The surface this nanobody covers is made of a polar, partly acidic helix face and a neighbouring strand that runs into a proline-containing loop. It belongs to the molybdopterin synthase sulfur carrier subunit from Planctomycetia.

Target sequence: MRVTVEYMAQIKRAAGTGREEIELPDGTLLSDALTQLAESHGDPLAGMVLDGEGKPITSLLLFLGDEQVRLEANPTLTDGAQLTISTPISGG

Starting nanobody: QVQLQESGGGLVQPGGSLRLSCAASGTILSEHYNGWYRQAPGKERELVASIFSYGRALYAESVEGRFTISRDNVKNTLYLQMNSLKPEDTAMYYCRDYRTKSWGQGTQVTVSS

Every structure and every verdict on binding here comes from computation, with no experiment behind it. Residues are numbered sequentially along each chain, not by an antibody scheme. Each candidate alters the working design, the best nanobody so far, and replaces it only by ranking higher.

## Candidate 1: p.Tyr59Asp

In the binder's CDR2, Tyr59 only grazes the target's loop at Pro25. With aspartate there, the candidate ranks far lower than the starting design and cannot be placed reliably on the target. So faint a contact does not explain the loss; perhaps the ring supports the nanobody's own structure.

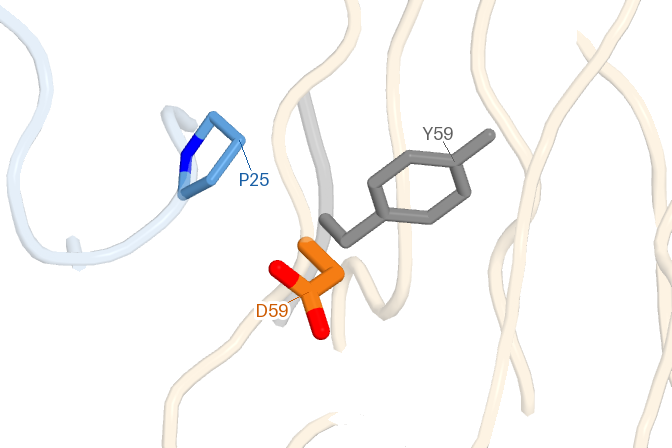
The p.Tyr59Asp change beside target Pro25, with the old side chain gray, the new one orange and the target's residues blue. Here and below, any dashes link polar atoms that lie close in one sampled model; a bond that most other predictions lack is treated as absent in the text.

## Candidate 2: p.Tyr33Pro and p.Tyr98Gln

The binder's Tyr33, in CDR1, rests on target Gln36 and makes a backbone hydrogen bond to Glu39, while Tyr98 in CDR3 meets target Ser40. Computed binding goes down when both are replaced, and the binding position becomes uncertain. Losing the rings or constraining the backbone with proline could each be responsible.

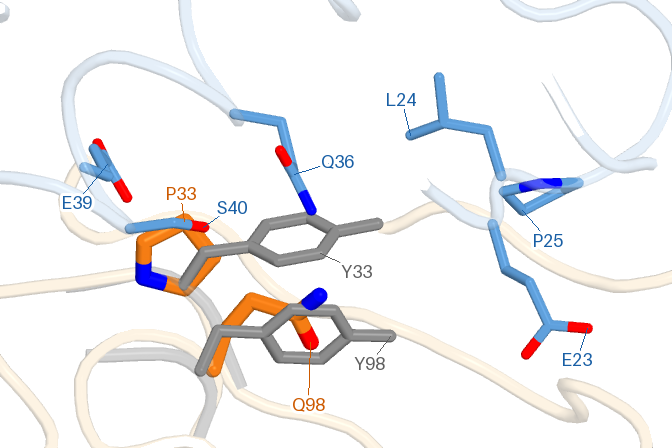
The p.Tyr33Pro and p.Tyr98Gln changes laid onto the earlier pose, near target Gln36, Glu39 and Ser40.

## Candidate 3: p.His32Tyr

His32 in the binder's CDR1 lies against Glu39 of the target helix. The tyrosine version is predicted to bind much more weakly, and no dependable complex emerges. The longer side chain may not fit beside the end of the helix in this arrangement.

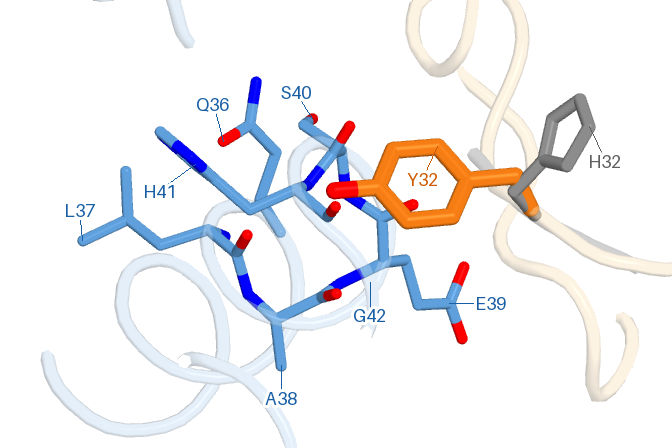
The p.His32Tyr change laid onto the earlier pose, beside target residues Gln36 through Gly42.

## Candidate 4: p.Ser53Asn

The binder's Ser53, in CDR2, hydrogen bonds to target Glu39 through both backbone and side chain. Asparagine sends computed binding sharply down, leaving the nanobody's placement unresolved. An amide can also form hydrogen bonds, but its extra reach probably suits this spot less well than a short hydroxyl.

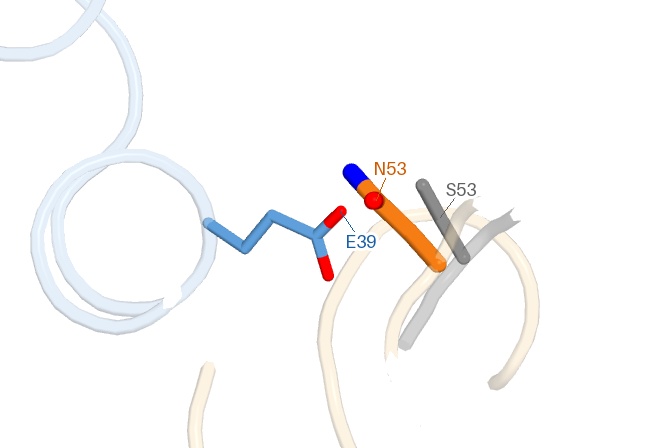
The p.Ser53Asn change overlaid on the earlier pose, with target Glu39.

## Candidate 5: p.Tyr33Ile and p.Tyr54Phe

Still in the starting design, binder Tyr33 engages target Gln36 and Glu39, and Tyr54 in CDR2 leans on target Thr35. This candidate ranks far higher and becomes the working design.

The nanobody shifts on the target. Its Ile33 touches Pro25 and Gln36, and its Phe54 lies along Asp32, Thr35, Gln36 and Glu39 of the helix. Binder Ser50 and Phe52 gain contact with target Pro25, and Phe52 exchanges Thr35 for Thr28. In the framework, Glu44 gives up its salt bridge with target Arg2, and Leu47 leaves target Leu24. Both changes remove a hydroxyl, which may favor close nonpolar packing across loop and helix, but neither can be credited alone.

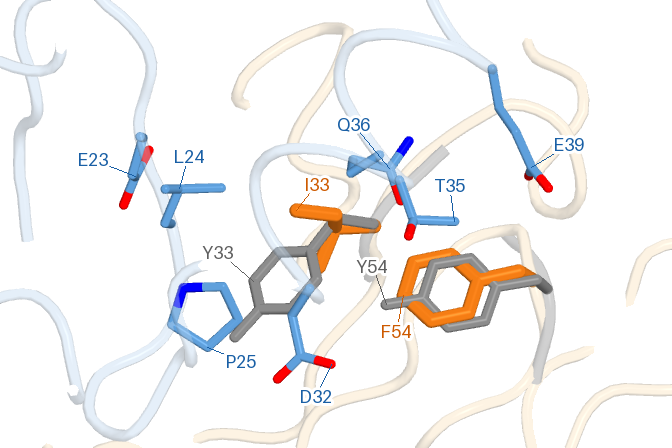
The p.Tyr33Ile and p.Tyr54Phe changes, with the old binder laid onto the new pose, near target Pro25, Asp32, Thr35, Gln36 and Glu39.

## Candidate 6: p.Tyr98Pro

In the shifted arrangement, binder Tyr98 covers Glu23, Leu24 and Pro25, where the target's strand becomes a loop. Proline makes predicted binding much weaker, with no trustworthy placement. It probably cannot span the same surface, and it may also distort CDR3.

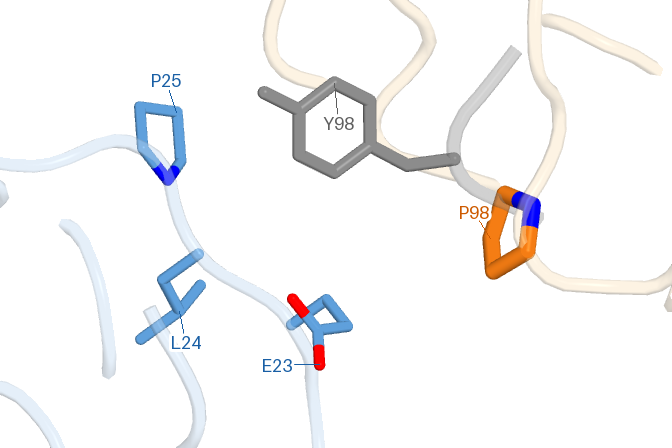
The p.Tyr98Pro change facing target Glu23, Leu24 and Pro25.

## Candidate 7: p.Phe52Leu and p.Phe54Ile

Binder Phe52 bridges the target's loop (Pro25, Thr28) and helix (Asp32, Gln36), while Phe54 follows the helix. The aliphatic pair ranks far lower, and its contacts cannot be assigned with confidence. Hydrophobicity alone seems insufficient: at least one of these positions probably needs a broad, flat ring.

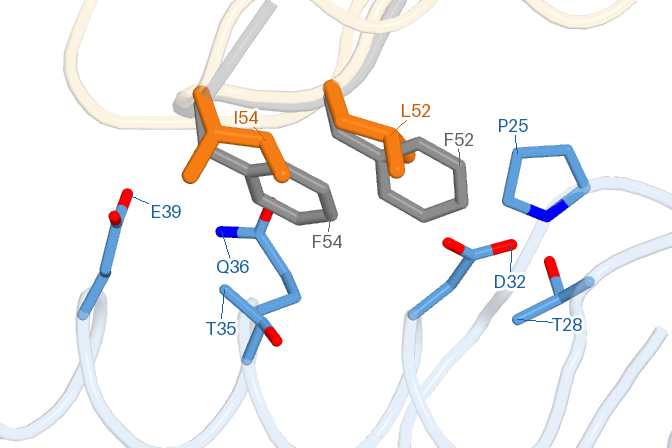
The p.Phe52Leu and p.Phe54Ile changes laid onto the earlier pose, near target Pro25, Thr28, Asp32, Thr35 and Gln36.

## Candidate 8: p.Phe52Tyr

This change adds a hydroxyl to the binder ring that sits among target Pro25, Thr28, Asp32 and Gln36. Computed binding goes down. Tyr52 gains a hydrogen bond to Thr28 but loses touch with Gln36. The new bond may not repay the lost packing and the cost of stripping water from a hydroxyl.

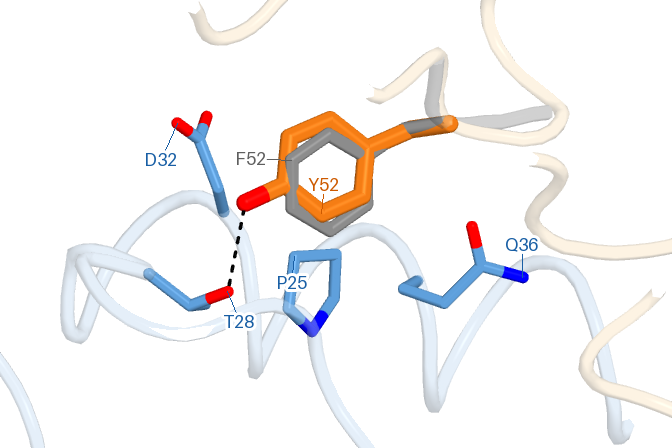
The p.Phe52Tyr change among target Pro25, Thr28, Asp32 and Gln36.

## Candidate 9: p.Phe52Asn

The same binder ring, spanning the target's loop and helix, now becomes a small polar amide. The result is predicted to bind far more weakly and has no well-defined position on the target. Alongside the other replacements here, this suggests that the site prefers a side chain both large and nonpolar.

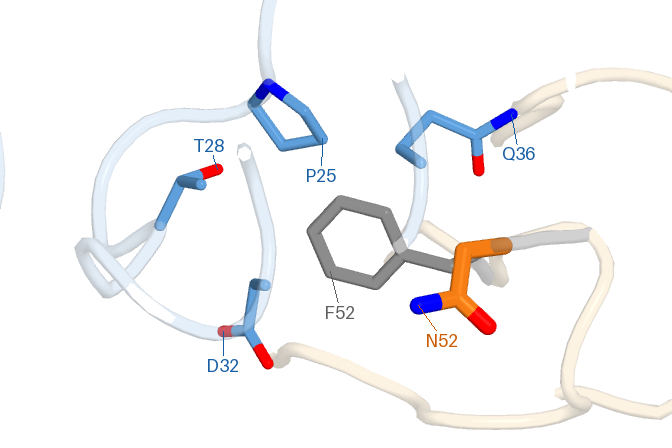
The p.Phe52Asn change overlaid on the earlier pose, with target Pro25, Thr28, Asp32 and Gln36.

## Candidate 10: p.His32Tyr

Since the shift, binder His32 only brushes target Gln36 and Ser40. With tyrosine, the nanobody is predicted to bind more tightly, and the change joins the working design.

Tyr32 settles against Gln36, so its longer ring plausibly fills space that histidine leaves open. The identical change ranks far lower in candidate 3, which shows how much a substitution's value depends on the design that receives it.

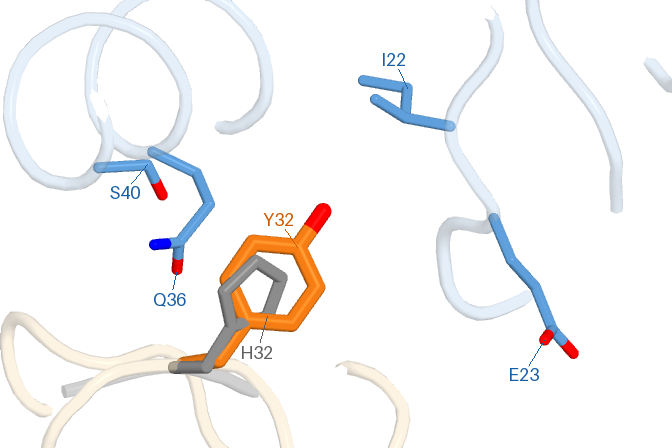
The p.His32Tyr change near target Ile22, Glu23, Gln36 and Ser40.

## Candidate 11: p.Tyr32Phe and p.Lys101Tyr

Binder Tyr32 contacts target Gln36, and Lys101 in CDR3 sits near another positive charge, target Arg2. Together the changes rank lower. Tyr101 removes that charge pairing and meets target Glu23, but Phe32 only skims Gln36 and Ser40. Looser helix contact may outweigh any electrostatic relief, although the two effects are not separated.

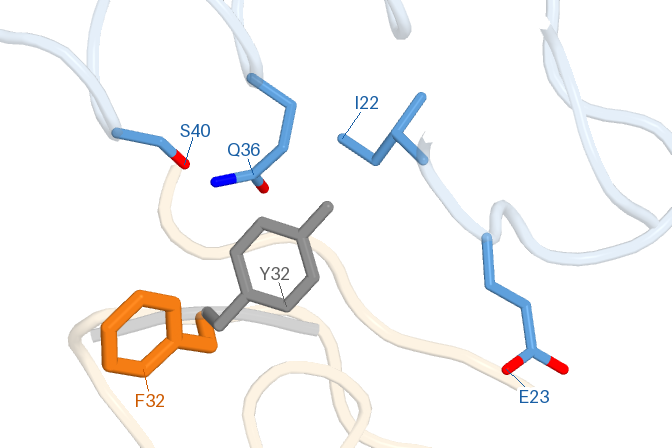
The p.Tyr32Phe change with target Ile22, Glu23, Gln36 and Ser40.

## Candidate 12: p.Arg56Trp

Arg56 in the binder's CDR2 lies against target Asp32 and forms a salt bridge with it. Computed binding falls steeply with tryptophan. Trp56 still hydrogen bonds to Asp32, but a rigid, neutral ring is probably a poor substitute for a flexible positive partner.

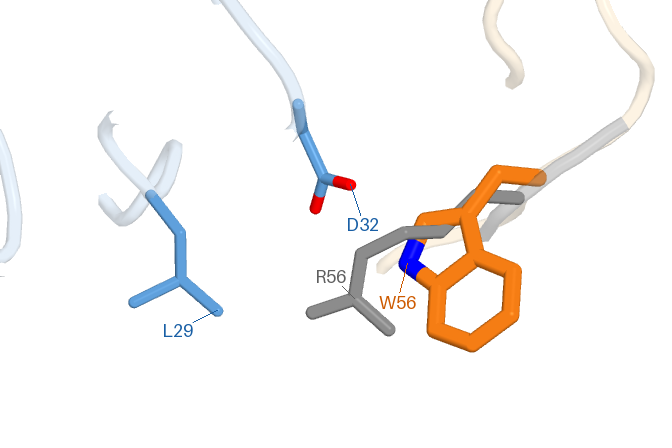
The p.Arg56Trp change beside target Leu29 and Asp32.

## Candidate 13: p.Arg56Ser

Here the binder arginine paired with target Asp32 gives way to a small side chain. The candidate ranks lower, and Ser56 hardly reaches the aspartate. Both replacements point to the value of the salt bridge; tryptophan's larger loss may reflect an added penalty for bulk.

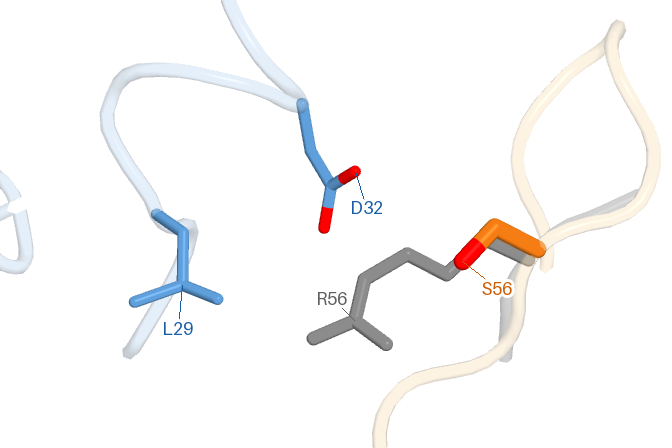
The p.Arg56Ser change beside target Leu29 and Asp32.

## Candidate 14: p.Ile33Tyr and p.Leu58Gly

Binder Ile33 touches target Pro25 and Gln36, and Leu58 in CDR2 covers target Gly27. Restoring the original tyrosine while removing the leucine side chain gives much weaker predicted binding and no reliable complex. Crowding at position 33, lost loop contact or glycine's flexibility could all contribute.

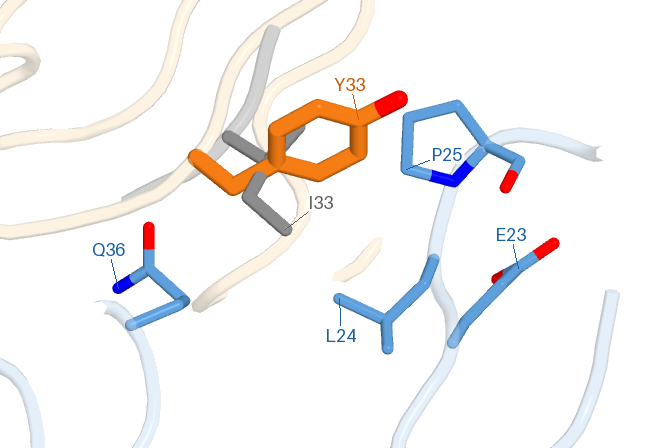
The p.Ile33Tyr change near target Glu23, Leu24, Pro25 and Gln36.

## Candidate 15: p.Ser53Glu and p.Leu58Tyr

In the working design, Ser53 hydrogen bonds to target Gln36, and Leu58 sits over target Gly27. This pair of changes ranks far lower.

Glu53 keeps the bonds to Gln36, adds one to target Ser40 and presses against Glu39. Tyr58 contacts and hydrogen bonds to target Asp32, while binder Arg56 loses its packing there and Leu47 leaves target Pro25. Placing one glutamate beside another and disturbing established packing may cost more than the new bonds return.

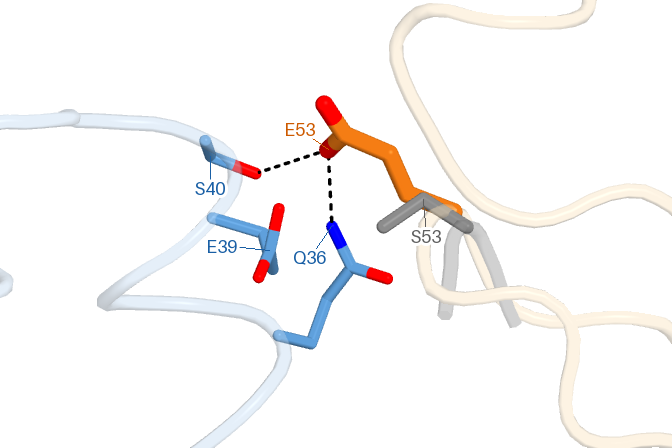
The p.Ser53Glu change facing target Gln36, Glu39 and Ser40.

## Candidate 16: p.Ile33Leu and p.Phe52Val

Binder Ile33 and Phe52 both touch target Pro25 and Gln36, with the ring also reaching Thr28 and Asp32. Computed binding drops heavily, and the docking geometry becomes doubtful. Losing the ring is a plausible cause given the other results at position 52, though leucine's different branching may also matter.

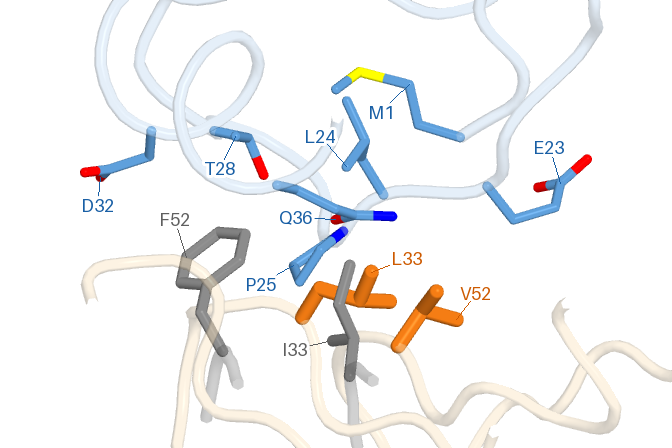
The p.Ile33Leu and p.Phe52Val changes around target Pro25, Thr28, Asp32 and Gln36.

## Candidate 17: p.Phe54Ser

The working design's Phe54 lies across target Asp32, Thr35 and Gln36. With serine, the nanobody is predicted to bind more weakly. Ser54 makes only glancing contact with target Glu39. Even polar helix residues expose carbon atoms for packing, and serine is probably too small to cover them.

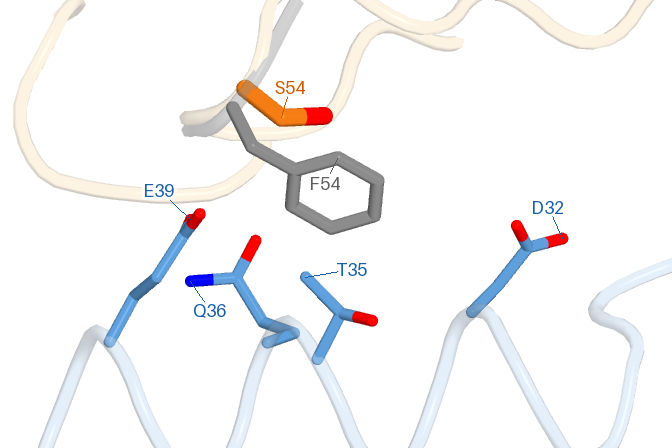
The p.Phe54Ser change along target Asp32, Thr35, Gln36 and Glu39.

## Candidate 18: p.Phe54Gln and p.Tyr98Phe

Binder Phe54 rests on the target helix, and Tyr98 on the stretch from Glu23 to Pro25. The combination ranks lower. Phe98 keeps the same partners, whereas Gln54 touches Thr35 and hydrogen bonds to Glu39 but leaves Asp32 and Gln36. Reduced helix coverage may explain the result, without excluding a role for the missing tyrosine hydroxyl.

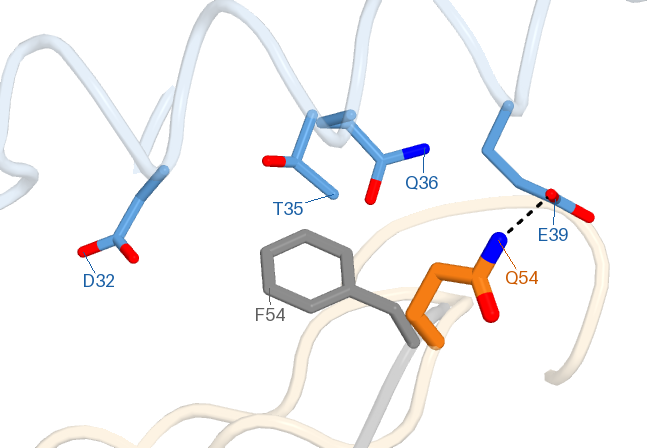
The p.Phe54Gln change along target Asp32, Thr35, Gln36 and Glu39.

## Candidate 19: p.Tyr32Met and p.Ile33Val

Binder Tyr32 and Ile33 both meet target Gln36, and Ile33 also reaches Pro25. Computed binding goes down with these replacements. All those contacts survive, and Met32 adds target Ile22, so the contacts alone do not explain the decline. A more flexible methionine or a smaller valine may fit less snugly.

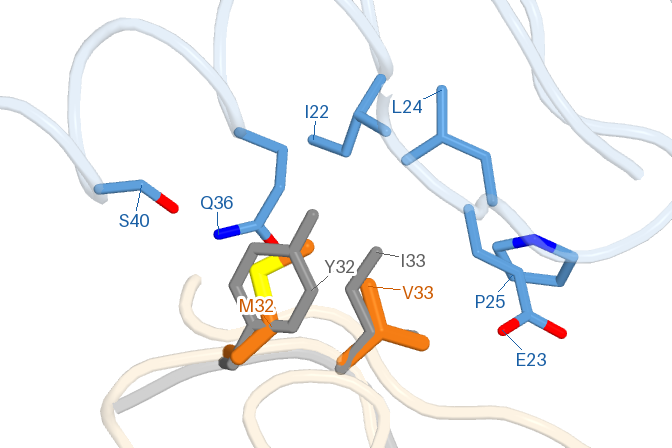
The p.Tyr32Met and p.Ile33Val changes near target Ile22, Pro25 and Gln36.

## What the predictions favor

The best design overall is candidate 10, which carries p.His32Tyr, p.Tyr33Ile and p.Tyr54Phe. It ranks far higher than the starting nanobody, and its interface is predicted with confidence.

Final nanobody: QVQLQESGGGLVQPGGSLRLSCAASGTILSEYINGWYRQAPGKERELVASIFSFGRALYAESVEGRFTISRDNVKNTLYLQMNSLKPEDTAMYYCRDYRTKSWGQGTQVTVSS

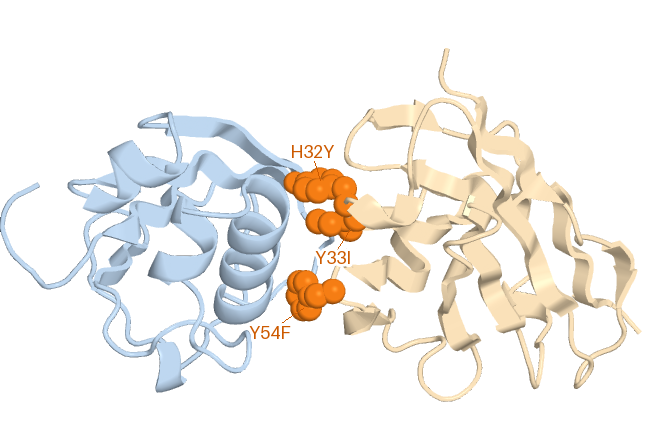
The whole final complex, with the target pale blue, the binder pale orange and the side chains that differ from the start as orange spheres.

The predictions favor a binder that spans the target's Pro25 loop and the helix around Gln36 with well-fitted, largely nonpolar side chains. At the centre, that means phenylalanine at binder position 52, with isoleucine at 33, although the latter is only ever changed alongside another residue. Along the helix, they favor phenylalanine at 54 and, once Ile33 and Phe54 are present, tyrosine at 32.

Around this core, the preferred binder keeps a positive Arg56 for target Asp32, a small Ser53 that hydrogen bonds to Gln36, and an aromatic Tyr98 over the strand's end. Its Leu47 and Leu58 cover the loop, and its Arg96 forms a salt bridge with target Glu23.

The predictions argue against shrinking the rings at binder positions 52 and 54, removing the charge at 56, lengthening the side chain at 53, or putting proline at 98. Aspartate at 59 also fares poorly in the starting design. On this surface, an extra hydrogen bond gained at the expense of existing packing is not expected to tighten binding.